# Changing a minibinder against a GIY-YIG domain protein

The surface this binder covers combines a strand edge, a helical stretch rich in charged side chains, and a greasy patch bordered by loops. It belongs to a GIY-YIG domain-containing protein from unclassified Elusimicrobiota. All structures and binding outcomes here are computed; nothing has been measured.

Target sequence: MFRIILSERRYRFQPEALRAHAPRRPGVYLLLAGDGGAPKVLYVGAAIPGRGETVYAALAGHLMGNLRPNKTDLLKHARDLYFEFLAEADVSAPEDYLDIAGALAARTPPCIKPPGKGLASGRYDSVSLEVS

Starting binder, 87 residues: MRRRRRFEDDEEDFRRLLRRRRPLSGEEDEFIDRFIRRAAKSPFLTAGSLKDVKRFIKIELALAADPAAAARKIKRFKKLLAKLLNQ

The binder begins with a short strand lying against target R10. Its first helix meets target E16, A17 and R19, its third runs across target P15, Y56, L63 and M64, and its fourth reaches the loop at target G65 and N66. A script picks the changes, and each mutant is built from the best design so far and compared with it.

## E60V

E60V leaves the binder far less likely to bind, by the model. On the third helix, E60 forms a salt bridge with target R19 and a hydrogen bond with target Y56. Valine can do neither, which probably explains why the mutant has no reliable predicted pose.

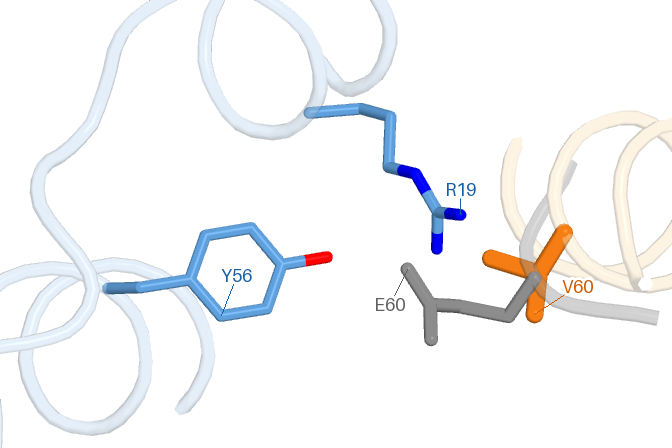
E60V laid onto the earlier pose beside target R19 and Y56, with the old side chain gray, the new one orange and target residues blue. Throughout, dashed lines are the polar contacts of just the one model drawn; the text follows the consensus of the predictions, so the two can differ.

## F7I + L63W

With F7I + L63W, the predicted chance of binding drops sharply. The binder's strand residue F7 rests against target R10, G34, P39 and Y82, while its third-helix L63 leans on target R19. One change removes an aromatic ring and the other adds a bulky one. The model cannot place the mutant with confidence, and either could be responsible.

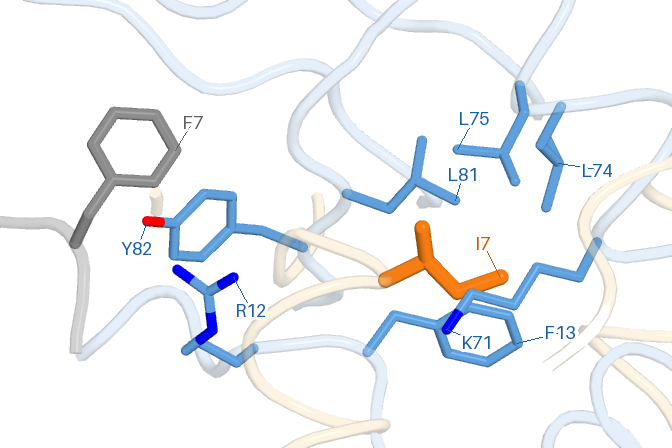
F7I laid onto the earlier pose, with target residues including R12, F13 and Y82.

## D13Q + F35A

The model rates D13Q + F35A much less likely to bind. Binder D13, on the first helix, only grazes target H21, whereas F35, on the second, lies against target M64. Shrinking F35 to alanine may cost hydrophobic packing, but no trustworthy pose emerges and the two effects cannot be separated.

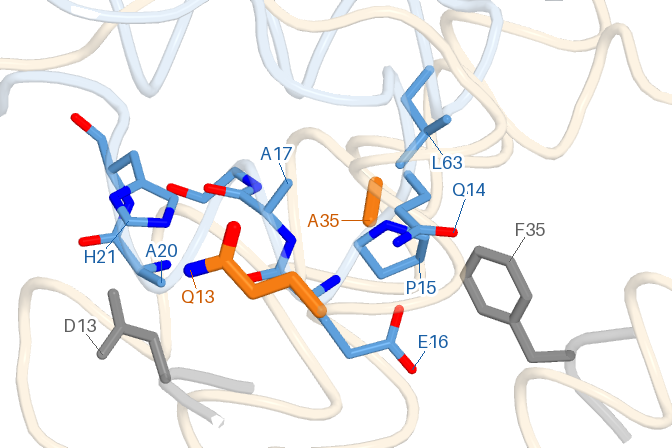
D13Q + F35A laid onto the earlier pose, with target residues including E16, H21 and L63.

## E8V + E60V

E8V + E60V is also far less likely to bind in the model. The binder's strand residue E8 only brushes target R10, R12 and Y82, while E60V again removes the polar partner of target R19 and Y56. No dependable pose results. Since E60V does this alone, the mutant says little about V8.

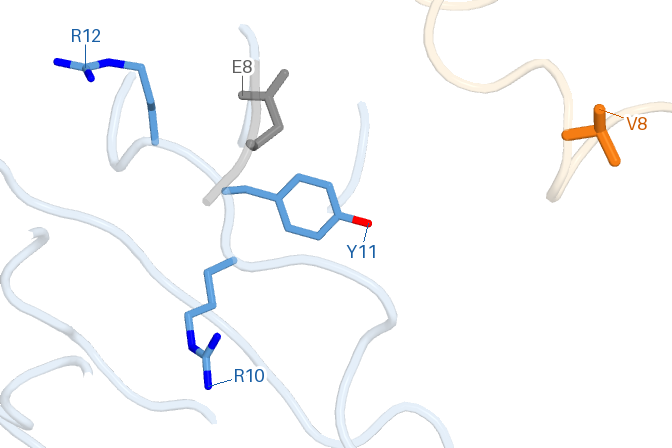
E8V laid onto the earlier pose, near target R10, Y11 and R12.

## F7Y + V53M

For F7Y + V53M, modelled binding becomes much less likely. Tyrosine adds a hydroxyl to the binder's ring beside target R10 and Y82. Methionine lengthens V53, a compact third-helix side chain touching target M64. Crowding there is conceivable, but without a settled pose the cause stays open.

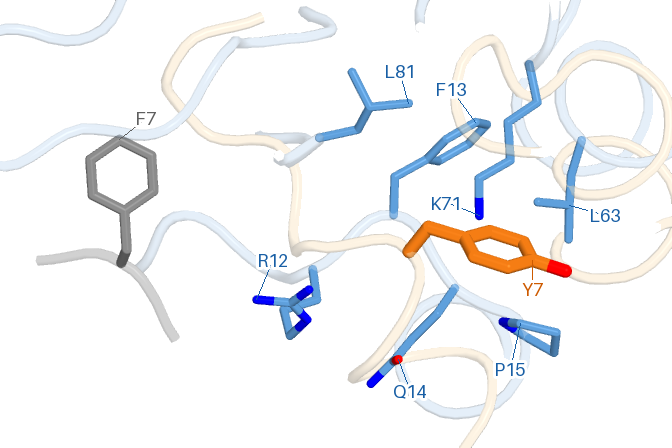
F7Y laid onto the earlier pose, with target residues including R12, F13 and L81.

## S49I + A69T

S49I + A69T is more likely to bind, by the model, and becomes the best design so far. On the third helix, S49 hydrogen-bonds to target T72, whereas I49 rests against target N70. Position 69, on the fourth helix, makes no lasting target contact as either residue.

Binder F44 also loses its backbone hydrogen bond to target T72, F56 leaves target L63, and L84 shifts from target G65 to N66. The new packing at position 49 is a plausible source of the gain, though neither change is tested alone.

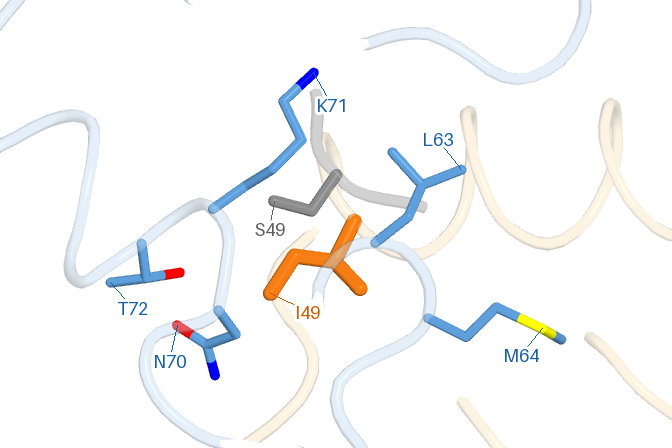
S49I with target L63, M64, N70, K71 and T72.

## F7Y + L63D

F7Y + L63D is about as likely to bind as the best design so far, according to the model, and is not kept. Binder D63 preserves the leucine's contact with target R19 and adds a salt bridge. Y7, however, holds none of the phenylalanine's contacts steadily, and binder E8 loses a salt bridge it has by now formed with target R9. Gains and losses may cancel.

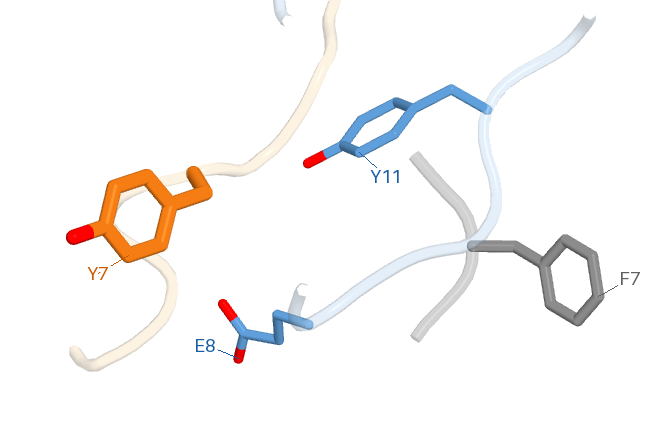
F7Y, with the old binder laid onto the new pose, near target E8 and Y11.

## F7Y + E8V

F7Y + E8V raises the predicted likelihood of binding, and both changes are carried forward. Here Y7 sits against target R10, G34 and Y82, giving up P39 but adding a hydrogen bond to R10. V8 loses the glutamate's salt bridge to target R9 and its contact with Y11. It still touches R9, and its backbone now pairs with target R12 as well as R10.

Valine favors strand geometry, so it may extend the pairing and help seat the tyrosine. Each change has appeared in a much poorer mutant, a reminder that a pair's outcome need not apply to its members.

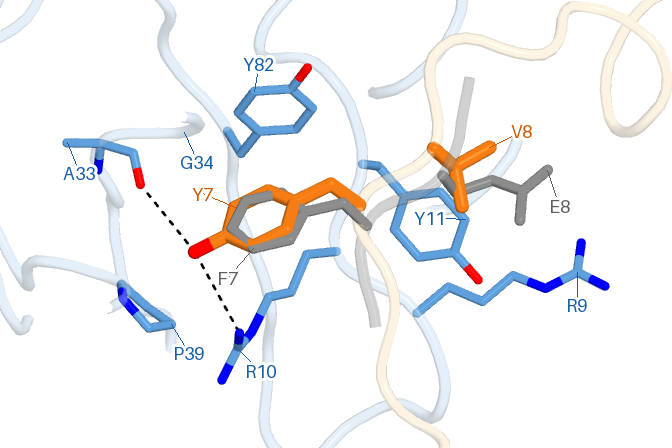
F7Y + E8V, with target residues including R9, R10, G34 and Y82.

## D52Y

D52Y makes binding far less likely, by the model. From the third helix, D52 touches target P15 and L63 and forms a salt bridge with target K71. Tyrosine still reaches L63 and K71, but loses P15 and the charge pairing, and binder Y7 loses its hydrogen bond to target R10. A small acid appears to suit this spot better than a large neutral ring.

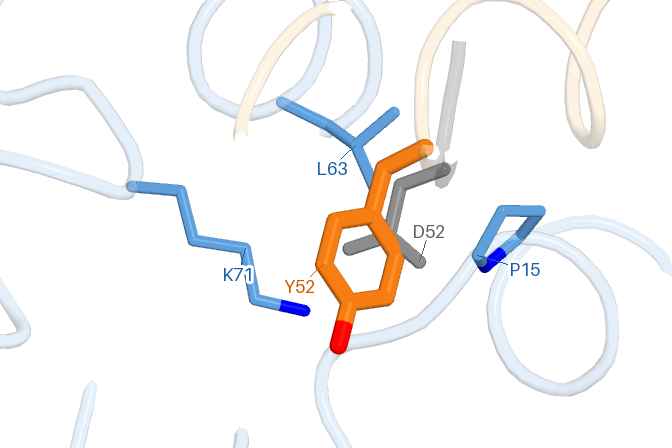
D52Y with target P15, L63 and K71.

## Q87M

The Q87M mutant is less likely to bind in the model. Q87, the binder's final residue, hydrogen-bonds to the backbone of target G65. Methionine stays in contact with G65 but has no amide to offer, suggesting that this exposed loop prefers a polar partner.

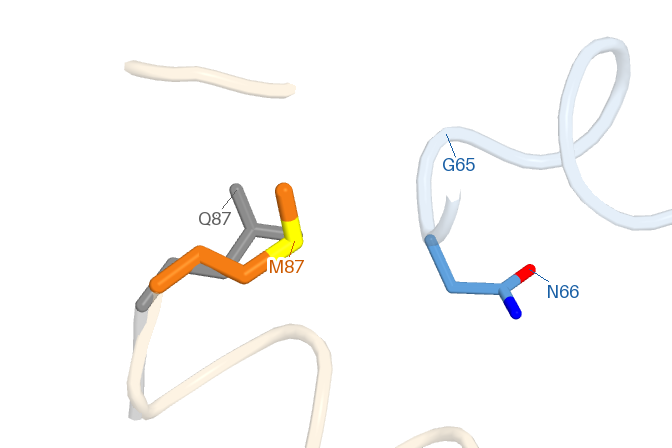
Q87M beside target G65 and N66.

## L17G + F77Y

Predicted binding is much less likely with L17G + F77Y. Binder L17, on the first helix, lies against target R19 and A20, and glycine gives up that contact. On the fourth helix, Y77 touches target M64 just as F77 does. Glycine is the likelier culprit, since it also tends to destabilize helices, but the added hydroxyl cannot be cleared.

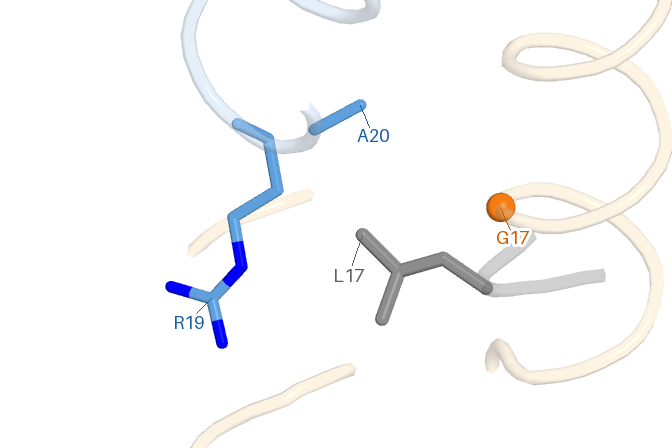
L17G with target R19 and A20.

## L63M

L63M leaves the modelled chance of binding essentially unchanged, so leucine stays. Either side chain at binder position 63 lies against target R19. Methionine is similar in size and can presumably cover the same hydrocarbon portion of the arginine.

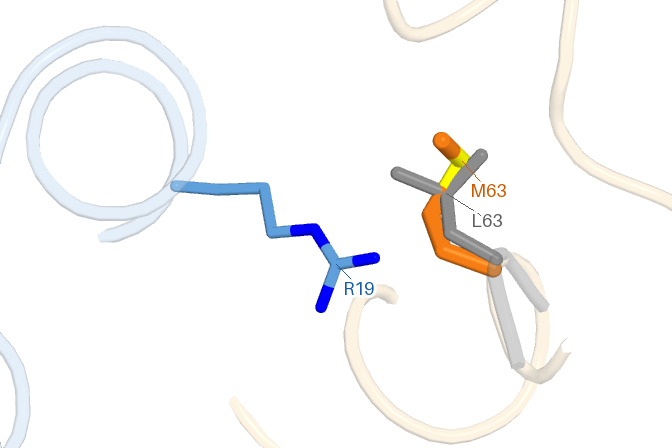
L63M beside target R19.

## D9W + E60Y

By the model, D9W + E60Y is far less likely to bind. In the best design so far, binder D9, in the loop after the strand, forms a salt bridge with target R12 and hydrogen-bonds to target Y82. E60 pairs with target R19 and Y56. Both acids become large aromatics, and the model finds no convincing pose. The result echoes E60V, although D9W may contribute too.

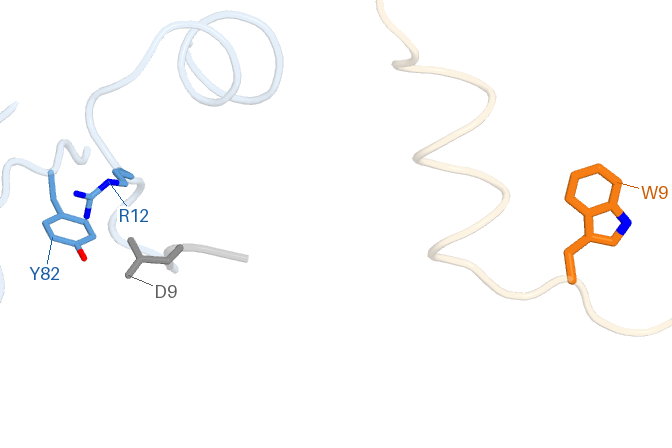
D9W laid onto the earlier pose, near target R12 and Y82.

## F14M

F14M is more likely to bind, the model predicts, and takes over as the best design so far. This first-helix position touches target E16, A17 and A20 before and after. Elsewhere, binder R55 gains a hydrogen bond to target Q14, and binder R6 no longer sits close to the like-charged target R9. That repulsion also vanishes with L63M, to no benefit. Flexible methionine may let the helix settle better, but the contacts do not fully explain the gain.

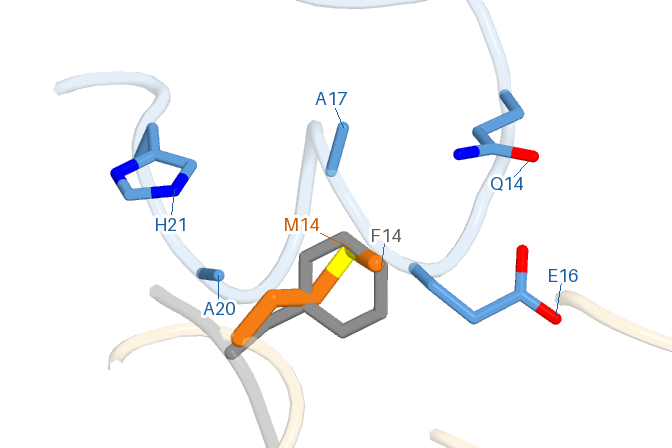
F14M with target Q14, E16, A17, A20 and H21.

## D9S + I59L

D9S + I59L lowers the predicted likelihood of binding. Serine at binder position 9 keeps none of the aspartate's links to target R12, Q14 and Y82. On the third helix, I59 touches target P15, E16 and R19, while L59 reaches only E16. Binder V8 also loses its backbone pairing with target R12. Both sites give up contacts, so either change could account for the decline.

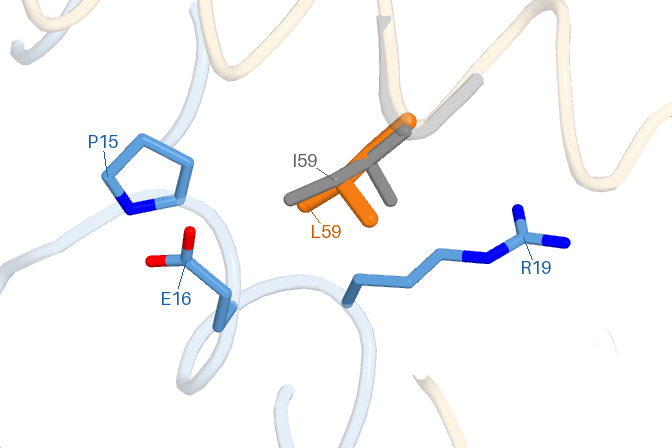
I59L with target P15, E16 and R19.

## M14L + E60D

M14L + E60D comes out far less likely to bind in the model. Binder L14 keeps target E16 but loses A17 and A20, which methionine and phenylalanine both reach. D60 still bonds to target R19 and Y56, but misses the salt bridge to target R24 that E60 makes in the best design so far. Hydrogen bonds from binder Y7, V8 and D9 also disappear. Shorter reach at either changed position may be to blame.

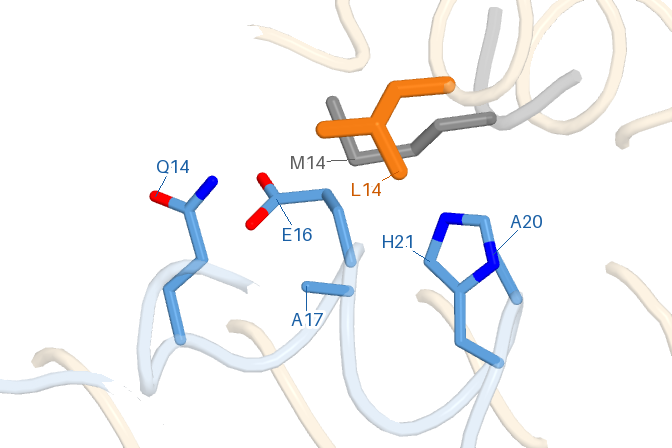
M14L with target Q14, E16, A17, A20 and H21.

## D13N

With D13N, the binder is less likely to bind, by the model. Asparagine makes fuller contact with target H21 than the aspartate does, yet binder D9 loses its hold on target Q14 and Y82. Removing the charge near the start of the first helix may shift the preceding loop, a cost that the closer local contact apparently does not repay.

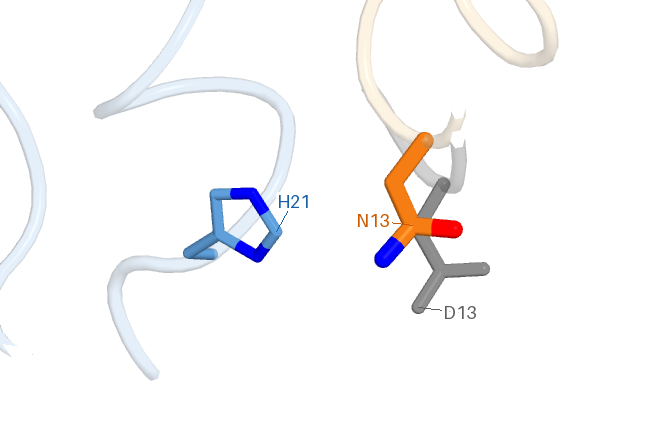
D13N beside target H21.

## The best design overall

The best design is the one reached with F14M, carrying F7Y + E8V + F14M + S49I + A69T. By the model, it is far more likely to bind than the starting design, and its interface is predicted with confidence.

Final sequence: MRRRRRYVDDEEDMRRLLRRRRPLSGEEDEFIDRFIRRAAKSPFLTAGILKDVKRFIKIELALAADPATAARKIKRFKKLLAKLLNQ

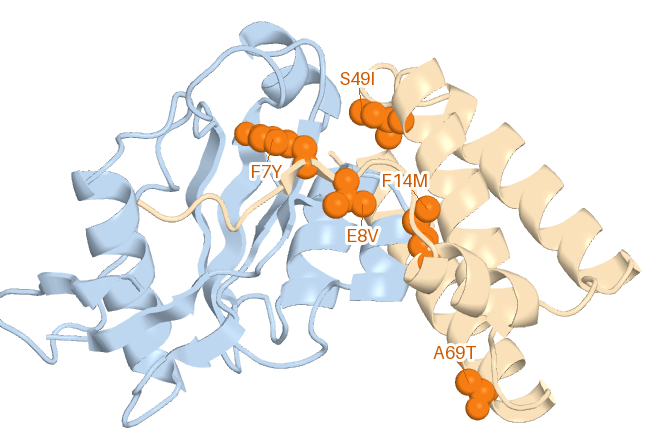
The final complex, with the target pale blue, the binder pale orange and side chains that differ from the start as orange spheres.

## What this target wants from a binder

Along the strand edge, the predictions favor backbone pairing with target R10 and R12, supported by binder Y7 and V8 together. Binder D9 follows with an acid that reaches target R12 and Y82.

They also favor well-placed acids on the third helix: D52 for target K71, and the longer E60 for target R19, R24 and Y56. Around these sit hydrophobic side chains, with binder M14 and L17 over target A20, I49 against N70, V53 and F56 on M64, and I59 across P15, E16 and R19. Several of these are never changed alone, so their individual importance is uncertain.

At the edges, the model prefers a polar Q87 for the backbone of target G65, and aspartate over asparagine at binder position 13. Binder position 63 is more forgiving, accepting methionine as readily as leucine.

The clearest predicted things to avoid are valine at binder position 60 and tyrosine at 52, each of which removes a salt bridge. Stripping back binder L17 or F35 also looks risky, though that evidence comes only from paired changes.